Interviewer: The target is the USG-1 protein homolog (usg) from Azotobacter vinelandii.

Target sequence: MSPAIDIAIVGATGTVGAAIVEILEERDFPVGQLHLLASPASAGKSVSFKGRNLRVKSIEAFDFAQVRLVFFAAGQAVTRQYASQARAAGCMLVDLSGALPLQQAPRVVAEVNPQVLEKLEAPCQVTSPASQVVALALALAPLRPLVRWRHLGVTACLPVSSLGREGVAELARQTTELLNGRPPKPRFFDRQIAFNLLGRVGDSDTAGHTGLERRLVEESRQVLDAPELKISVTCLMAPVFFGDSLSLAVQASQAIDPSAVRAALERAPGLELIEPDDCPTVIGDAVGQDVAYVGRVRTGVDDACELDLWIASDNVRKGSALNAVQLAELLIKQGR

Starting minibinder: SEDQVWELFYRALRIWFIAFRLMRQGDKEGAIKKLEEAKKIFEEIKRLNPDDPEIKELVKKIDELIEEVKRGDPNALEKVEELLTELFEILYELMES

In silico complex, binder last:
Amino acid sequence: MSPAIDIAIVGATGTVGAAIVEILEERDFPVGQLHLLASPASAGKSVSFKGRNLRVKSIEAFDFAQVRLVFFAAGQAVTRQYASQARAAGCMLVDLSGALPLQQAPRVVAEVNPQVLEKLEAPCQVTSPASQVVALALALAPLRPLVRWRHLGVTACLPVSSLGREGVAELARQTTELLNGRPPKPRFFDRQIAFNLLGRVGDSDTAGHTGLERRLVEESRQVLDAPELKISVTCLMAPVFFGDSLSLAVQASQAIDPSAVRAALERAPGLELIEPDDCPTVIGDAVGQDVAYVGRVRTGVDDACELDLWIASDNVRKGSALNAVQLAELLIKQGR
Amino acid sequence: SEDQVWELFYRALRIWFIAFRLMRQGDKEGAIKKLEEAKKIFEEIKRLNPDDPEIKELVKKIDELIEEVKRGDPNALEKVEELLTELFEILYELMES
Repeated sequence: MSPAIDIAIVGATGTVGAAIVEILEERDFPVGQLHLLASPASAGKSVSFKGRNLRVKSIEAFDFAQVRLVFFAAGQAVTRQYASQARAAGCMLVDLSGALPLQQAPRVVAEVNPQVLEKLEAPCQVTSPASQVVALALALAPLRPLVRWRHLGVTACLPVSSLGREGVAELARQTTELLNGRPPKPRFFDRQIAFNLLGRVGDSDTAGHTGLERRLVEESRQVLDAPELKISVTCLMAPVFFGDSLSLAVQASQAIDPSAVRAALERAPGLELIEPDDCPTVIGDAVGQDVAYVGRVRTGVDDACELDLWIASDNVRKGSALNAVQLAELLIKQGR
Repeated sequence: SEDQVWELFYRALRIWFIAFRLMRQGDKEGAIKKLEEAKKIFEEIKRLNPDDPEIKELVKKIDELIEEVKRGDPNALEKVEELLTELFEILYELMES
């Protein structure tokens, strides 16, 4: 039985922070004192945990010496502002924002590269990667030993919840406007998202790539231990409330055996392989689940060296909060 | 506050989609559990908006839906979809105020 550990959750009132609280309770994580932190505007709210009501505190006055473990489940700016204080106080950090450098806080998916945690010096800093990287790594890591990869193509269909409450609110509002015969009035997006697709998420740099697309490339290379892998990423915003959907195209140097691929996926931890004549969906399969779903596994139309597959995954649960809690569980088991 | 109501609504919407999936899969017990969780959240939204008759009616309709799921009513899935439209309309009104 692991000893209880005092924990702070930064961003506790957001979607992912709330999911962390829920998962800590569900998994009976050995929580000592639990401190829920948010902006001053959100302070004072109550959150239930194990039958007790916990009051959300302002992060501005919080003394990180009170806790051993901090989850950073707010935006990148918040992590940048407070991570040094938490580290200086001796806290282990699990960052979900991606603000910490890859070398300082390596990206870890619990089922894929947990051995990275064994090499960290205390106090440990680790990042749960972008939810899309969690999903693709779960599917691709089991396939790494089968063939030498030359290129990975990723199309990631993001739900509006990936942008938080404002994105969800606008999809709901625009849908209601259109169904009631009213013209949609974009407020959060720069155009209509209801019944549409937006082929870019965030601003592009001068080379035409968004920060998220570059993040997916960098994090995927680290998690898959494939620094030389060439990766092409397009992130689009889909008119979907919850769940990541990904199209993956792997180009290998040799012909791929689909039955060997399916056998590897059947055994893969954190992953559920859908029946060959079906396709996973975020609503039908993935939302609320602890695994990512993979299907449509096939070689290329005219290229036995190409493998194509589809993933559906819960961006909030498995892709974010659950992986983060799993990382904390692994750190505790190591006596950290 | 508006932020509190929106946050509660966001949580309820996510739970609603999970209940929807469970109903399609024929998992009555799981669906009832999730619908009861959603109801608790809408009761909190009602508490924060005590003068709004549409929120009161929605909570009543959720109770009715839970009973229909318990008794195996074949139309329960369509009623979940109808209530989703009402959820969006309430959200729209709250955000316009």

Designer: All the structures and binding effects discussed here are computed predictions, not laboratory measurements.

Interviewer: How does W6M+R11M+E37R compare with the starting design in affinity?

Designer: Its predicted affinity matches closely. Binder positions 6 and 11 lie in helix 1 and position 37 in helix 2, but neither design docks convincingly, so there are no contacts to compare. The start remains our template, the best design so far.

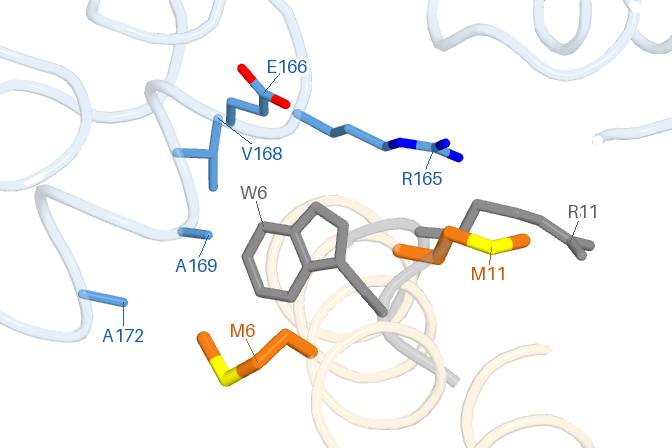
W6M and R11M near target Arg165, Glu166 and Ala169, with old side chains gray, new ones orange and target residues blue. These views use one predicted model apiece and draw its polar contacts as dashes; some don't hold up in repeat predictions, and the text doesn't count them.

Interviewer: Is W6M+L83F a favourable change?

Designer: No, it is predicted to be unfavourable. This mutant pairs Met6 with a larger, aromatic side chain in binder helix 4. Its placement remains uncertain, so contacts cannot explain the loss.

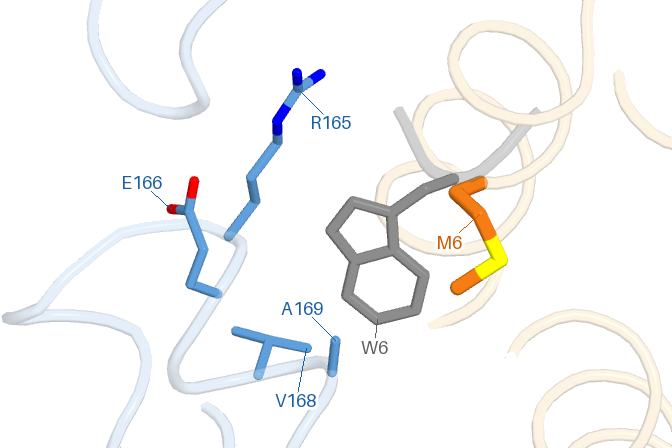
W6M beside target Arg165, Glu166, Val168 and Ala169.

Interviewer: Is W6M+M95Y worth pursuing?

Designer: No, it is expected to bind slightly worse. With tyrosine near the end of helix 4, the binder still has no reliable placement to interpret. We keep the template.

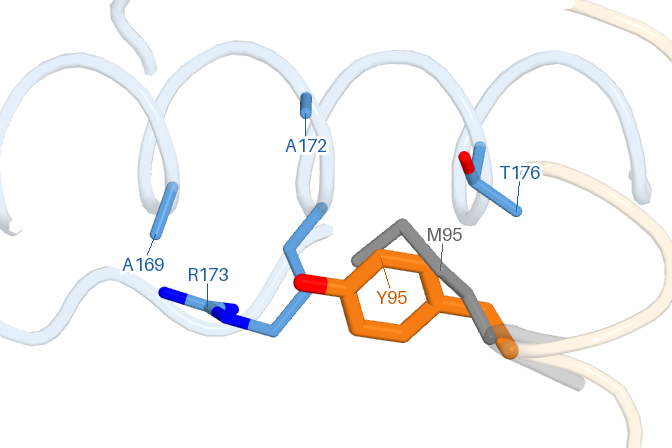
M95Y near target Ala169 and Arg173, with the old binder laid onto the new pose.

Interviewer: Does W6L+T85I+M95Q favour binding or disfavour it?

Designer: It favours predicted binding by a large margin. The binder now takes a defined position, its Leu6 grazing target Arg165, Glu166 and Ala169, and its Gln95 brushing Ala169 and Arg173. Ile85, in binder helix 4, makes no lasting contact. Such light contacts hardly explain the gain, and no single mutation can take the credit. This becomes the template.

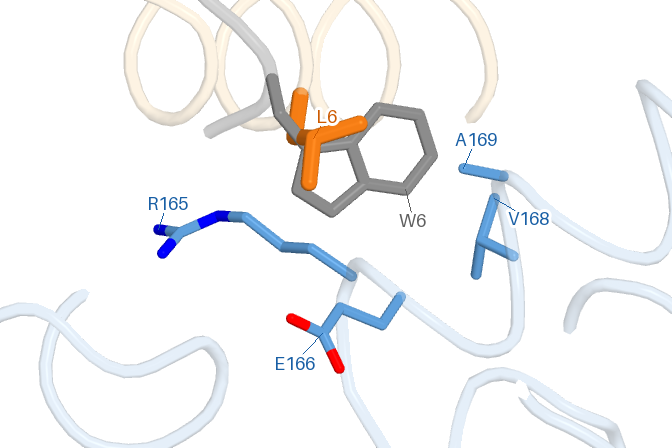
W6L beside target Arg165, Glu166 and Ala169.

Interviewer: Does F17Y hurt or help?

Designer: It hurts predicted binding badly. Phe17, in binder helix 1, rests against the target's hydrophobic Phe241, Phe242 and Ile283. Tyrosine keeps those neighbours and adds Val287, but burying its hydroxyl there is probably costly. Other contacts shift too, with binder Phe9 losing target Val168. We keep Phe17.

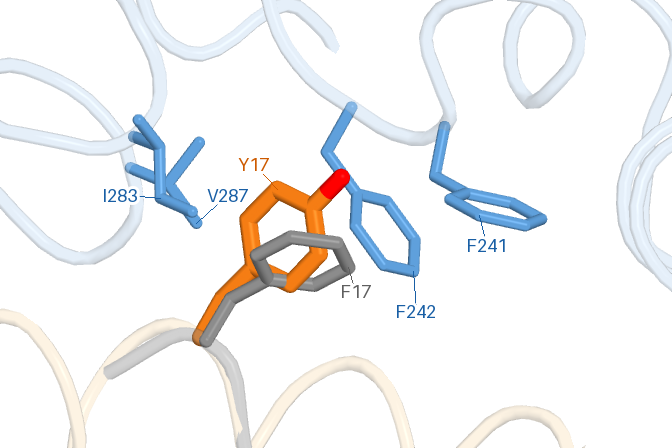
F17Y among target Phe241, Phe242, Ile283 and Val287.

Interviewer: Does A12F+L91F+Q95E make a better or a worse binder?

Designer: A better one, by prediction. In binder helix 4, Glu95 turns a glancing contact with target Arg173 into a salt bridge, while Phe91 sits on target Ala169 as leucine did. Binder position 12, in helix 1, has no steady contact either way. The charge pair or the added aromatic bulk could contribute, and all three mutations enter the template.

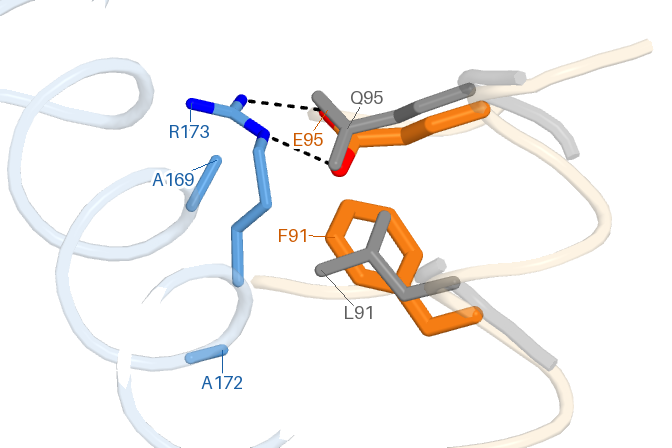
Q95E and L91F beside target Ala169, Ala172 and Arg173.

Interviewer: How does E95M compare with that template?

Designer: It matches it closely in predicted affinity. Binder Met95 trades the salt bridge for packing against target Ala169 and Arg173. The bridge therefore seems dispensable, perhaps because nonpolar contact compensates. The template keeps Glu95.

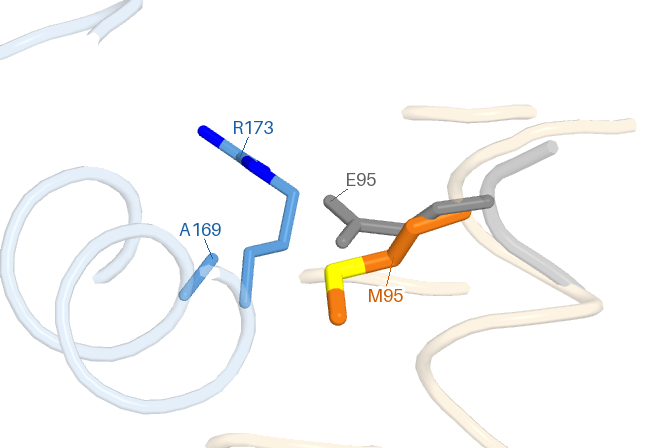
E95M beside target Ala169 and Arg173.

Interviewer: Is L6M+D52N+I85T favourable?

Designer: It is predicted to be neutral, so the template stands. Binder Leu6 leans on target Arg165, and methionine also reaches Glu166 and Ala169. Binder position 52, in a loop, and position 85 make no steady target contact before or after. Ile85 appears inessential in this combination.

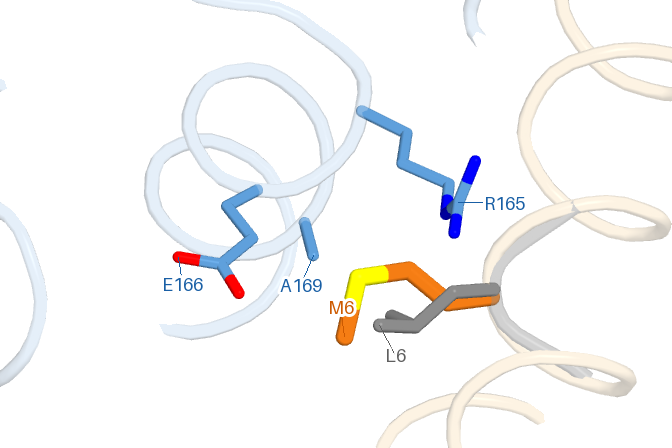
L6M near target Arg165, Glu166 and Ala169.

Interviewer: Is L6M alone worth pursuing?

Designer: Not for binding, which is predicted to be about unchanged. Methionine again spreads over that target helix, and binder Asp3 and Glu7 gain salt bridges to target Arg165 and Lys45, respectively. Extra contacts need not mean a better design, and Leu6 stays.

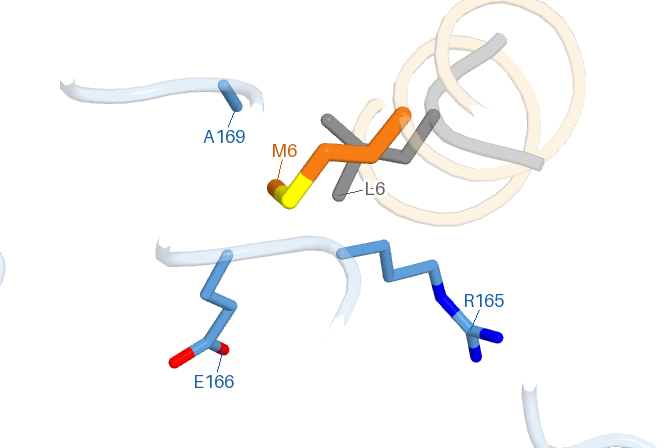
L6M beside target Arg165, Glu166 and Ala169.

Interviewer: Does L6D favour binding or disfavour it?

Designer: Neither, the prediction suggests. Aspartate lies against target Arg165 as leucine did. Nearby, binder Asp3 pairs with that arginine but approaches the target's negative Glu166, so attraction and repulsion may offset each other. Position 6 seems tolerant, and the template is unchanged.

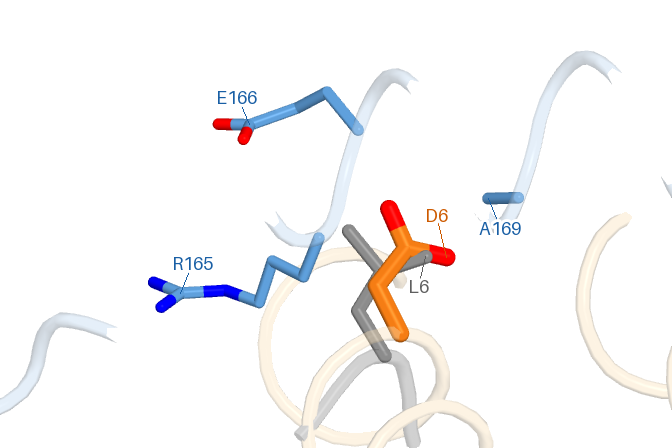
L6D beside target Arg165, Glu166 and Ala169.

Interviewer: Does L6M+I45F+E95M hurt or help?

Designer: It helps predicted binding slightly. Binder residue 6 shifts from target Arg165 to Glu166 and Ala169, residue 95 loses its bridge to target Arg173, and binder Phe91 gains target Ala172. Position 45, in binder helix 2, holds no target contact before or after. Since the other two mutations are neutral separately, Phe45 may act through the binder's own packing, but that is untested. All three are carried forward.

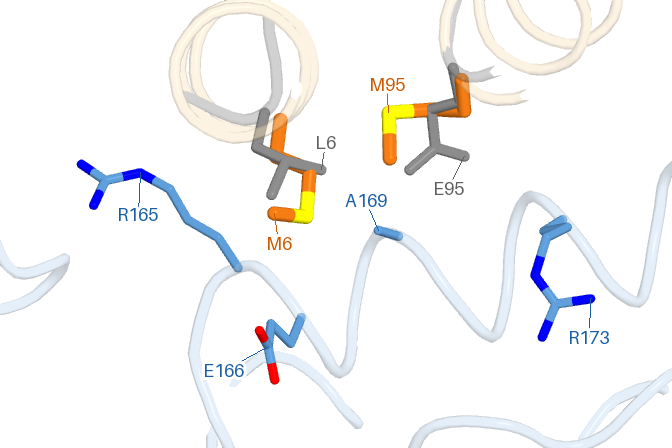
L6M and E95M with target Arg165, Glu166, Ala169 and Arg173.

Interviewer: Does E7M+D52N make the binder better or worse?

Designer: Slightly better, as modelled. In binder helix 1, Met7 keeps glutamate's contact with target Arg165 and adds Thr15, which may suit a flexible, nonpolar chain. Binder Asp3 also gains salt bridges to target Lys45 and Arg165. The binder's Asn52 makes no steady contact, though its contribution cannot be excluded. Both mutations join the template.

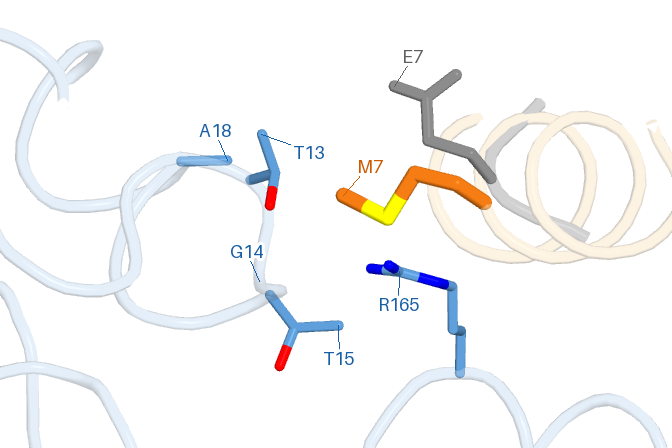
E7M near target Thr13, Gly14, Thr15, Ala18 and Arg165.

Interviewer: How does Y92E compare with the template?

Designer: It falls slightly short in predicted affinity. Tyr92, in binder helix 4, lies along target Arg173, Thr176 and Glu177 and hydrogen bonds to Glu177. Glutamate keeps Thr176 and bridges to target Arg182, but puts a negative charge beside Glu177. Binder Arg21 also loses its hold on target Asp285. Repulsion and lost contacts plausibly outweigh the gains, so Tyr92 stays.

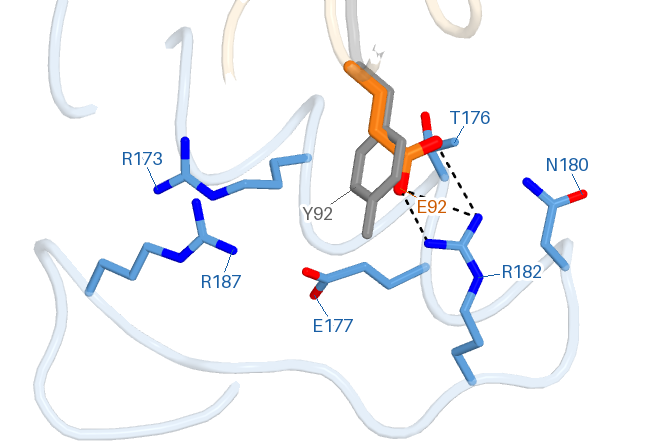
Y92E among target Arg173, Thr176, Glu177 and Arg182.

Interviewer: Is F88T a favourable change?

Designer: No, the prediction is unfavourable. Phe88, in binder helix 4, spans target Ala172 and Phe241, whereas threonine only skims Ala172 and Thr176. The smaller side chain probably leaves hydrophobic surface uncovered. Binder Glu89 and Tyr92 also lose their hydrogen bonds to target Asn180 and Glu177. We keep Phe88.

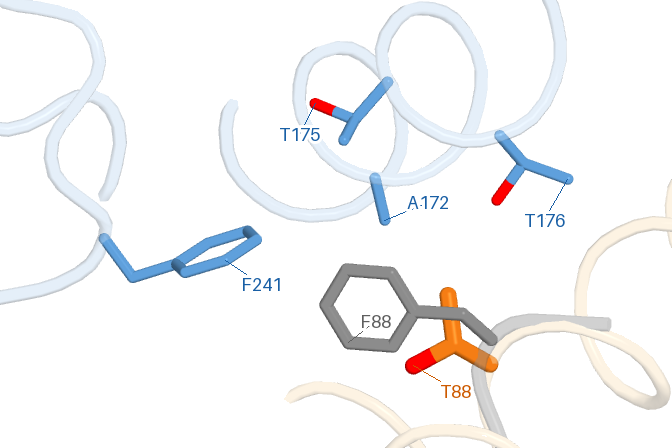
F88T near target Ala172, Thr175, Thr176 and Phe241.

Interviewer: Which design is best overall?

Designer: The template carrying W6M+E7M+A12F+I45F+D52N+T85I+L91F, with position 95 back at its original methionine. It has a confidently modelled interface and is predicted to bind far better than the start.

Final sequence: SEDQVMMLFYRFLRIWFIAFRLMRQGDKEGAIKKLEEAKKIFEEFKRLNPDNPEIKELVKKIDELIEEVKRGDPNALEKVEELLIELFEIFYELMES

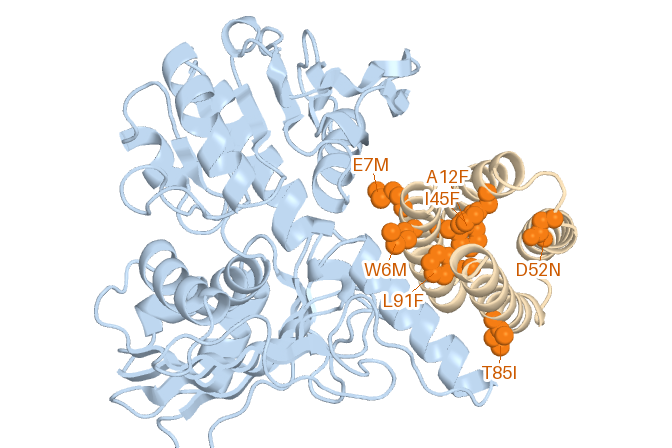
The final complex, with the target pale blue, the binder pale orange and side chains that differ from the start as orange spheres.

Interviewer: What does this target want from a binder?

Designer: The predictions favour hydrophobic cover from helices 1 and 4 over target Phe241 and Phe242, supplied by binder Tyr10, Leu13, Phe17 and Phe88. Binder Phe9 and Phe91 extend that cover across target Val168, Ala169 and Ala172, and Met7 reaches target Thr15.

Polar contacts surround this patch. Binder Tyr92 hydrogen bonds to target Glu177, Glu89 to Asn180, and Arg21 to the backbone of Asp285 and Val287. Salt bridges join binder Asp3 to target Lys45 and Arg165, Arg14 to Asp314, and Glu96 to Arg187.

Single mutations best support phenylalanine at binder positions 17 and 88 and, more mildly, tyrosine at 92, while 6 and 95 accept either nonpolar or acidic side chains. The predictions favour avoiding an added hydroxyl at 17, a small polar residue at 88, and a negative charge at 92 beside target Glu177.